Substitutions in a minibinder against an HNH nuclease domain-containing protein

The target was an HNH nuclease domain-containing protein from Roseobacteraceae: MSVSEAKIKRFIGWAEGQGGESVPLTNEYEIARIKHKGGTFVLYVNKKGGLSFSDSAARRAWAAFLEGKAWPMNVRHKRSKTEAKVARLRERDGDACFFCGDPFSLQNPPTLEHLLSIVHGGSNVIANLALACEPCNQEVGSMDVADKIKFRDQKRRSHDQLDRTA

The starting design was a minibinder of 74 residues: MIEKVEKVLKEMQKQPRPLEYLGEFLKKTEEIARKMTPEEIREVIKKYQGKIGSEEGGYVLFVKALKTVLEEKQ

Predicted starting complex, target first:
């Protein structure tokens, strides 16, 4: 998907109206870099015109712009409970999918994965959570934890085999 | 046998990267539980059931593994 230069210019103007500051870009993949009370976020475009975001602040700001809503940039926005859990899990486990081992990216962000699914008596406590990419999260569904580990082992073996042939 | 299975839980709780130990944790827990009597398994479940809401390591999966083995023995 691609985003027009005109729409990016409107976003930047909107962001400045929200109290943000447009700052110089640092590389060829950046299309907007906005300083706000909570830090600096970046919008990126790839060669195919696809849009991606540096963080949830960028994503939320873009969504607010599209909806014609305010996202004040002169205040610090609080992390959601989900974002706080992701941050803790990144520190515990690293920044890669529990199942396939692929690193997370702006195009493939982490999702929360229950080790023991809620339907099997699990809970939302950090000790029962892992980070997974969206494709792996969808594929495993509510598998039993033993089957999730088998799936992980199979995914990682297939991944290793492809790397060896490369 | 109870002390042996509890050592597996303690080892999980010491892991700096607990998810890398997860498969071994479950395997060892189940192997020891299969050598335990149903009454020993029930005793351990009762001891740890109240801790499954803890933010600290392993309790929910530990209790689930013990319950799974208990069902196999019935």

The site centred on a hydrophobic patch formed by the target's Phe98, Leu115, Leu116, Ala130, Val145 and Ile149. Around it lay charged residues, including Arg92, Asp93, Arg152 and Arg156, and a loop carrying Ile126. The binder met this surface with its second and fourth helices and the loop preceding the fourth. Below, residues numbered up to 74 are the binder's, and all higher numbers are the target's.

All structures and effects on binding were computed, not measured. Each round altered the parent, meaning the best design so far, and was judged against it.

Round 1 made the substitution Leu61→Ala in the binder's fourth helix, which was predicted to be severely damaging. Leu61 had rested against the target's Leu115 and Val145, and with alanine there the binder could no longer be placed reliably. A methyl group probably could not reach far enough to cover these hydrophobic side chains. The starting design remained the parent.

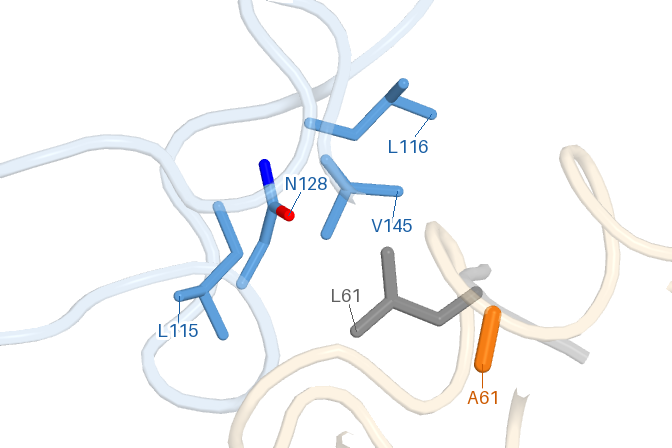
Leu61→Ala laid onto the parent's pose beside Leu115, Leu116, Asn128 and Val145, with the old side chain gray, the new one orange and target residues blue. Only one of the repeated predictions is pictured each time, with dashes for its possible hydrogen bonds; the discussion ignores those that don't recur across predictions.

In round 2, Leu19→Pro in the second helix was also predicted to be highly damaging. The leucine had nestled among the target's Asp93, Phe98, Leu115 and Ala130 while its backbone hydrogen-bonded to Arg152. The variant gave no trustworthy complex and was dropped. Proline lacks leucine's reach and constrains the backbone, so it may have disturbed both kinds of contact.

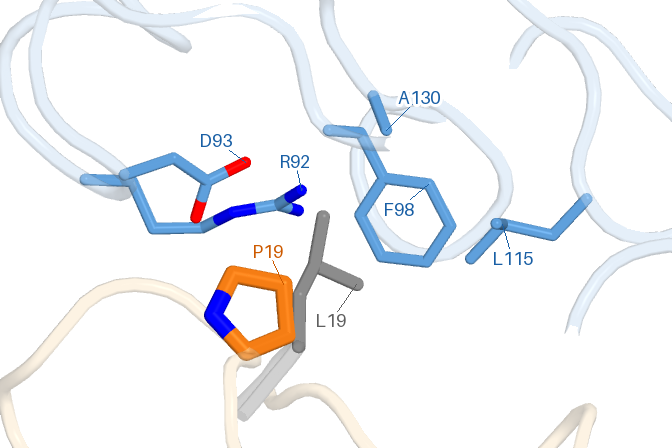
Leu19→Pro among the target's Arg92, Asp93, Phe98, Leu115 and Ala130.

Round 3 combined Gly53→His in the loop with Lys64→Tyr in the fourth helix, and the pair was predicted to be advantageous. Lys64 had leaned on the target's Leu116. Tyrosine kept that contact, reached Val145 and hydrogen-bonded to Asp144, as suits a ring with a polar tip at the edge of a hydrophobic patch. His53 only grazed the target's Ser123 and Val125, and the binder's Glu55 lost its hydrogen bond to the Ile126 backbone. Neither substitution was tested alone, and both passed into the new parent.

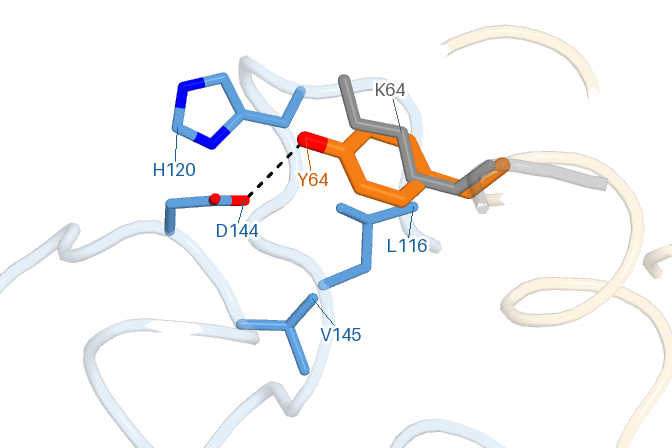
Lys64→Tyr with the target's Leu116, His120, Asp144 and Val145.

The loop substitution Glu55→Ala, in round 4, was predicted to be tolerated, leaving the design about level with the parent. Glu55 had by then formed a salt bridge with the target's Arg88, whereas alanine merely brushed Ile126 and Ala127. That bridge apparently added little, as is common for charge pairs exposed to water. The parent kept its glutamate.

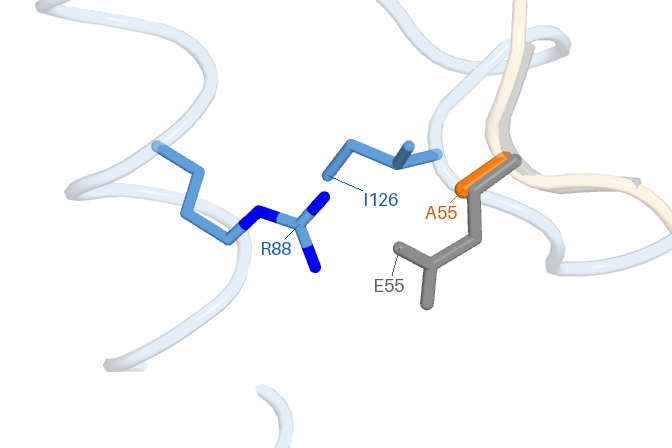
Glu55→Ala near the target's Arg88 and Ile126.

Round 5 tried Leu19→Val, and the prediction was that it would be damaging. Valine preserved the backbone hydrogen bond to the target's Arg152 and still met Asp93 and Phe98, but it lost Leu115 and Ala130. Elsewhere the binder's Pro18 left Arg92, and new contacts of Leu22 with Phe98 and Val60 with Leu116 did not compensate. The shorter side chain seemed to underfill the pocket, and leucine stayed.

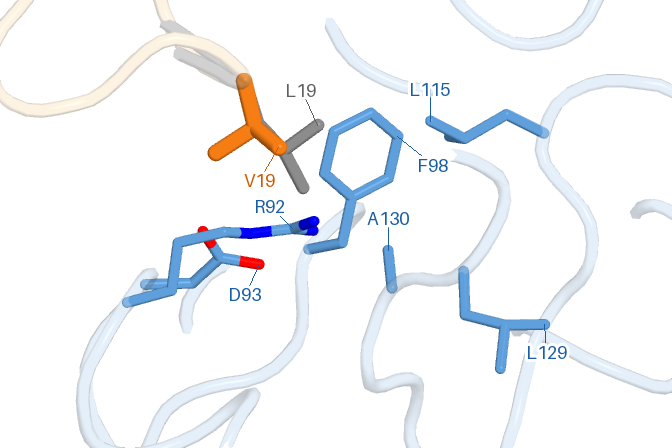
Leu19→Val among the target's Arg92, Asp93, Phe98, Leu115, Leu129 and Ala130.

Ser54→Arg in the loop and Tyr64→Leu came together in round 6 and were predicted to be strongly damaging. Ser54 had only skimmed the target's Val125 and Ala127, while Tyr64 had engaged Leu116, Val145 and Asp144. No dependable binding arrangement emerged, and the pair was discarded. Leucine cannot supply tyrosine's hydrogen bond, and arginine may have been unwelcome near an arginine-rich site, but the two effects could not be separated.

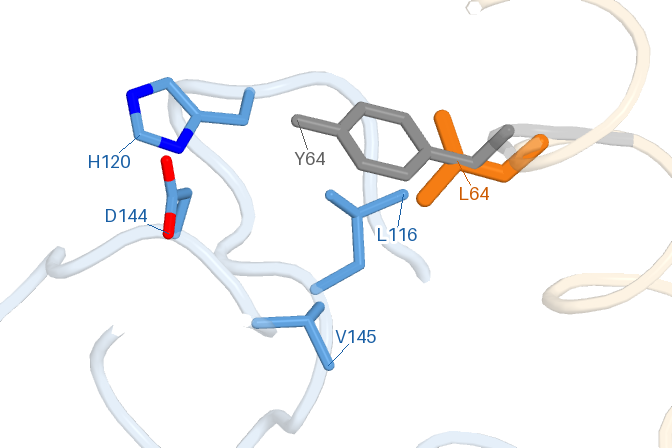
Tyr64→Leu with the target's Leu116, His120, Asp144 and Val145.

In round 7, Lys51→Leu in the third helix was predicted to be neutral. Neither residue made lasting contact with the target, which probably explains why trading a charge for a hydrophobic group mattered so little. The parent was unchanged.

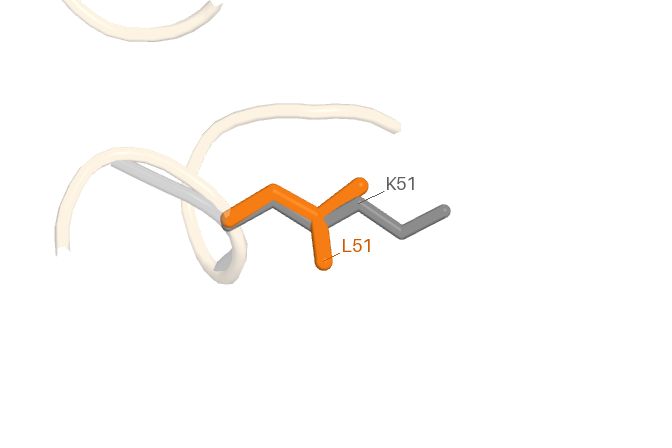
Lys51→Leu, with no target residue close enough to be drawn.

Round 8 introduced Ser54→Glu, which was predicted to be highly advantageous. The glutamate itself hardly touched the target's Val125, so its own contacts did not explain the gain. Its neighbour Glu55, however, gave up the Arg88 salt bridge, settled against Val125 and formed a backbone-to-backbone hydrogen bond with Ile126. The binder's Leu19 also exchanged contact with Leu115 for Arg92, and Leu61 lost Val145. The substitution may have helped the two loops align, or suited the site's positive charge. This variant became the parent.

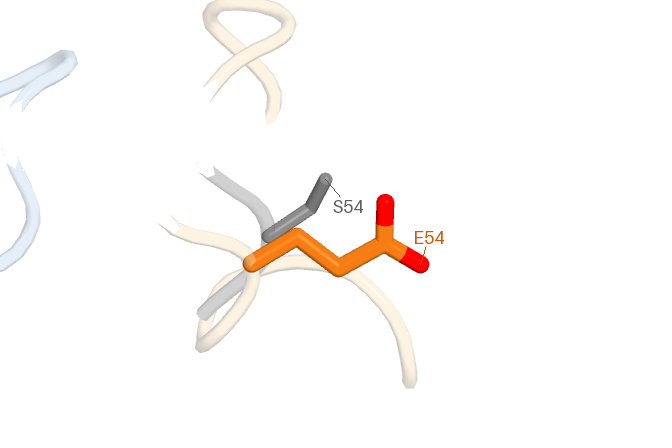
Ser54→Glu, with no target residue within drawing distance.

Round 9 paired Glu20→Leu in the second helix with Leu61→Tyr, a combination predicted to be severely damaging. In the parent, Glu20 formed a salt bridge with the target's Arg156 and Leu61 lay against Leu115. The variant could not be positioned with confidence and was set aside. The missing charge, crowding by the larger polar ring, or both could have been responsible.

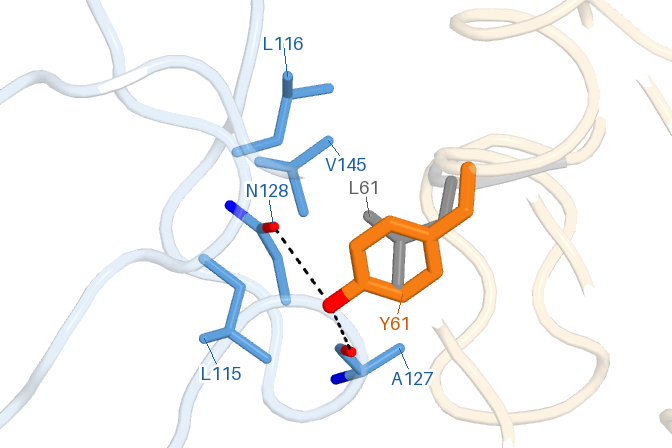
Leu61→Tyr beside the target's Leu115, Leu116, Ala127, Asn128 and Val145.

For round 10, Glu54→Ser with Tyr64→His, the predicted effect was again very damaging. Histidine kept the target's Leu116 and made a hydrogen bond to Asp144, which tyrosine no longer did in this parent, but it lost Val145. Meanwhile the contact changes of round 8 were reversed, with Glu55 returning to Arg88 and losing its backbone pairing with Ile126. This suggested that restoring serine caused at least part of the loss, although histidine's share was unknown. Glu54 and Tyr64 were retained.

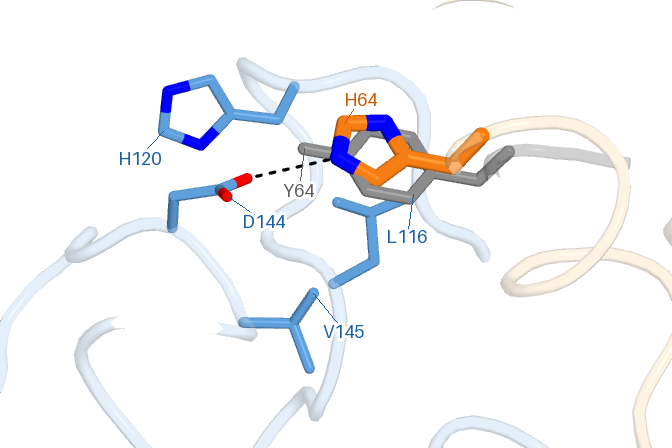
Tyr64→His with the target's Leu116, His120, Asp144 and Val145.

Round 11 repeated Glu55→Ala, and this time it was predicted to be strongly damaging. In this parent Glu55 lay along the target's Val125 and Ile126, paired its backbone with Ile126 and Ala127, and made a further hydrogen bond to the Ile126 backbone. Alanine kept only the backbone bond to Ala127, and the binder's Glu56 also lost hold of Ile126. A side chain that was dispensable in round 4 had apparently become an anchor once its contacts changed, so a result on one parent need not hold on another. Glu55 stayed.

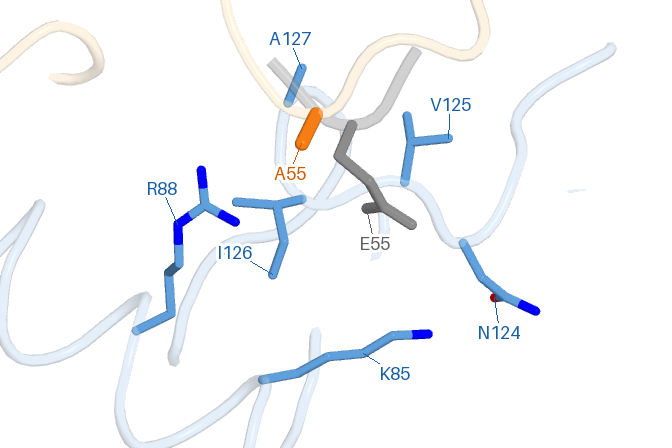
Glu55→Ala near the target's Lys85, Arg88, Asn124, Val125, Ile126 and Ala127.

Pro16→Lys, in the loop before the second helix, was predicted in round 12 to be tolerated without benefit. Both residues made only glancing contact with the target's Arg92, so there was probably little to gain or lose. Proline was kept.

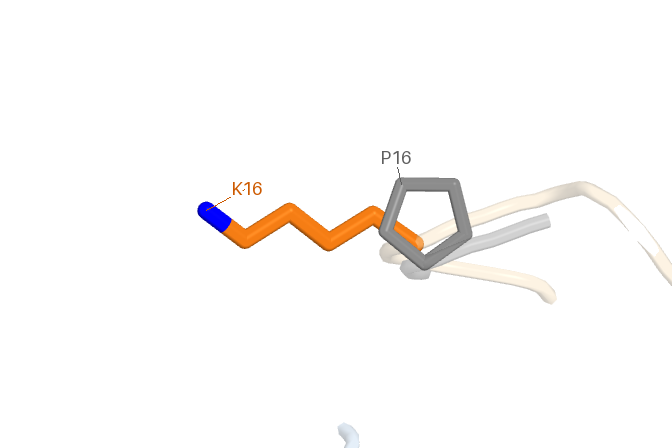
Pro16→Lys, with no target residue near enough to appear.

Round 13 joined Leu19→Ala to Glu20→Trp, and together they were predicted to be highly damaging. Ala19 retained the target's Phe98 and the backbone bond to Arg152 but lost Arg92, Asp93 and Ala130. Trp20 lay against Arg156 in place of the salt bridge, and the binder's Glu56 parted from Ile126. An underfilled pocket would agree with round 5, though the lost charge pair may also have mattered. Neither substitution was carried forward.

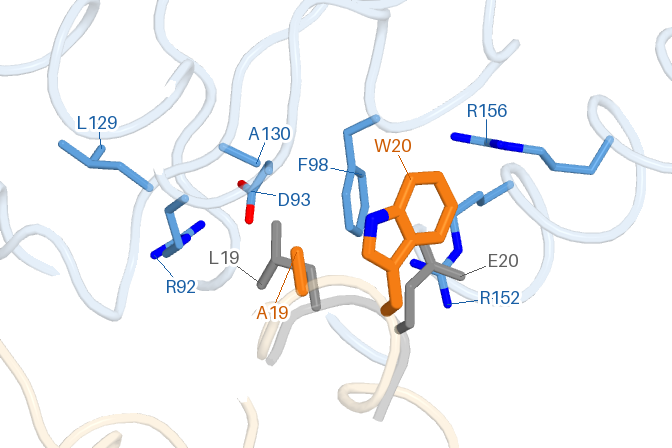
Leu19→Ala and Glu20→Trp with the target's Arg92, Asp93, Phe98, Ala130, Arg152 and Arg156.

In round 14, His53→Glu was predicted to make no appreciable difference. Histidine had brushed the target's Val125, and glutamate touched Ser123 and Val125 just as lightly. Added negative charge therefore did not seem to help everywhere in this loop, and His53 remained.

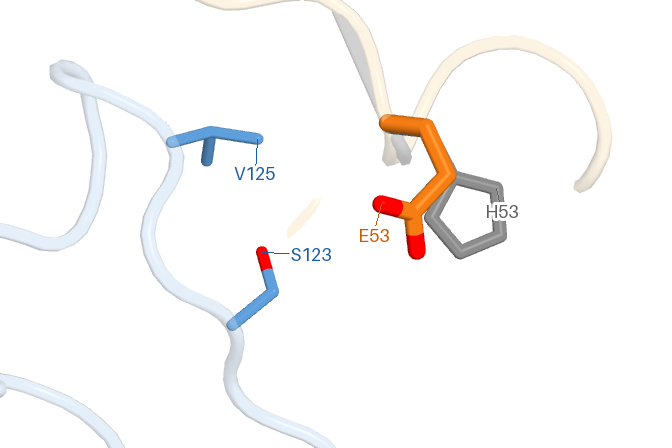
His53→Glu beside the target's Ser123 and Val125.

Round 15 reversed a charge just before the second helix with Arg17→Glu, which was predicted to be damaging. Arg17 had rested on the target's Asp93 and hydrogen-bonded to its backbone, whereas glutamate found no stable partner. Its side chain cannot donate a hydrogen bond to a carbonyl and may have been repelled by the aspartate. The parent kept arginine.

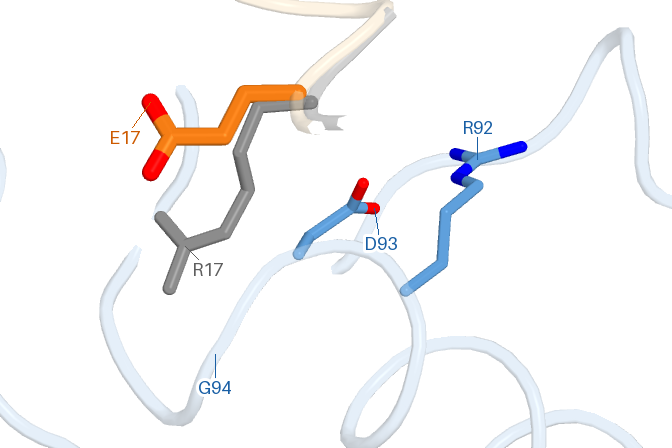
Arg17→Glu near the target's Arg92, Asp93 and Gly94.

Gly58→Phe, in the loop before the fourth helix, followed in round 16 and was predicted to be advantageous. Glycine had scarcely reached the target's Ala127, but the phenyl ring pressed against both Ala127 and Arg92. The binder's Arg17 gained packing with Arg92 and a hydrogen bond to the Glu91 backbone while losing the one to Asp93, and Val60 lost contact with Asn128. The ring probably filled vacant space, where arginine's long side chain offered a suitable surface. The variant became the parent.

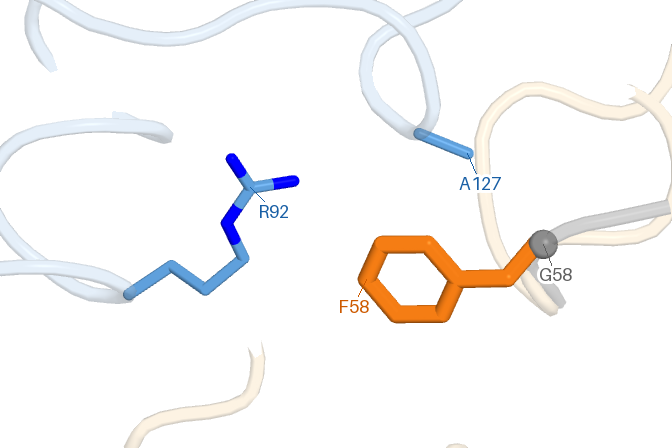
Gly58→Phe with the target's Arg92 and Ala127.

Round 17 combined Arg17→Phe with Glu55→Lys, and the outcome was predicted to be damaging. Phe17 lost the hydrogen bonds to the backbone of the target's Glu91 and Arg92, and only grazed Arg92 and Asp93. Lys55, like alanine in round 11, kept just the backbone bond to Ala127, and Glu56 again left Ile126. Both positions shed contacts, so the loss could not be assigned to either, and the parent stood.

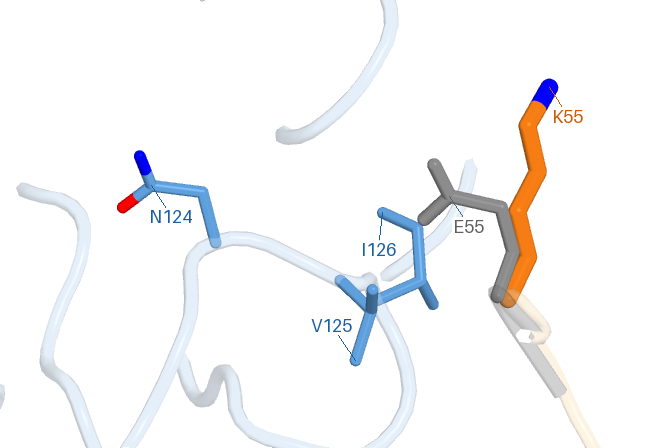
Glu55→Lys beside the target's Asn124, Val125 and Ile126.

The best design came from round 16 and carried Gly53→His, Ser54→Glu, Gly58→Phe and Lys64→Tyr. It was predicted to be a large improvement on the start, with a confidently modelled interface.

Its sequence was: MIEKVEKVLKEMQKQPRPLEYLGEFLKKTEEIARKMTPEEIREVIKKYQGKIHEEEGFYVLFVYALKTVLEEKQ

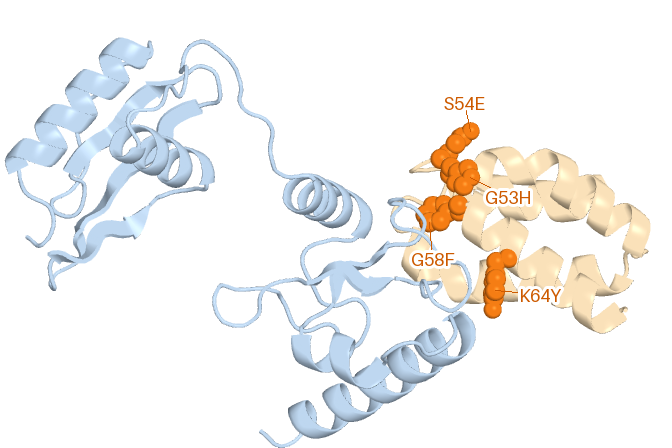
The final complex, with the target pale blue, the binder pale orange and side chains that differ from the start as orange spheres.

For this target, the predictions favored a binder that covered the hydrophobic patch with leucines. Leu19 filled the pocket around the target's Phe98 and Ala130, and Leu61 covered Leu115, supported by the untested Leu22 and Leu26. Aromatic rings suited the margins, with Phe58 against Arg92 and Ala127 and Tyr64 over Leu116 and Val145, although position 64 was only ever changed alongside another.

Among the binder's polar residues, the predictions favored Arg17 for hydrogen bonds to the target's backbone, and glutamates at both 54 and 55, the first apparently helping the second lie along the Ile126 loop. Glu20 opposite Arg156 also seemed worth keeping, though it was never tested alone. Positions 16, 51 and 53 tolerated the changes tried. The changes to avoid were smaller residues or proline at 19, alanine at 61, a negative charge at 17, and loss of the Glu55 side chain once it had settled against the target's loop.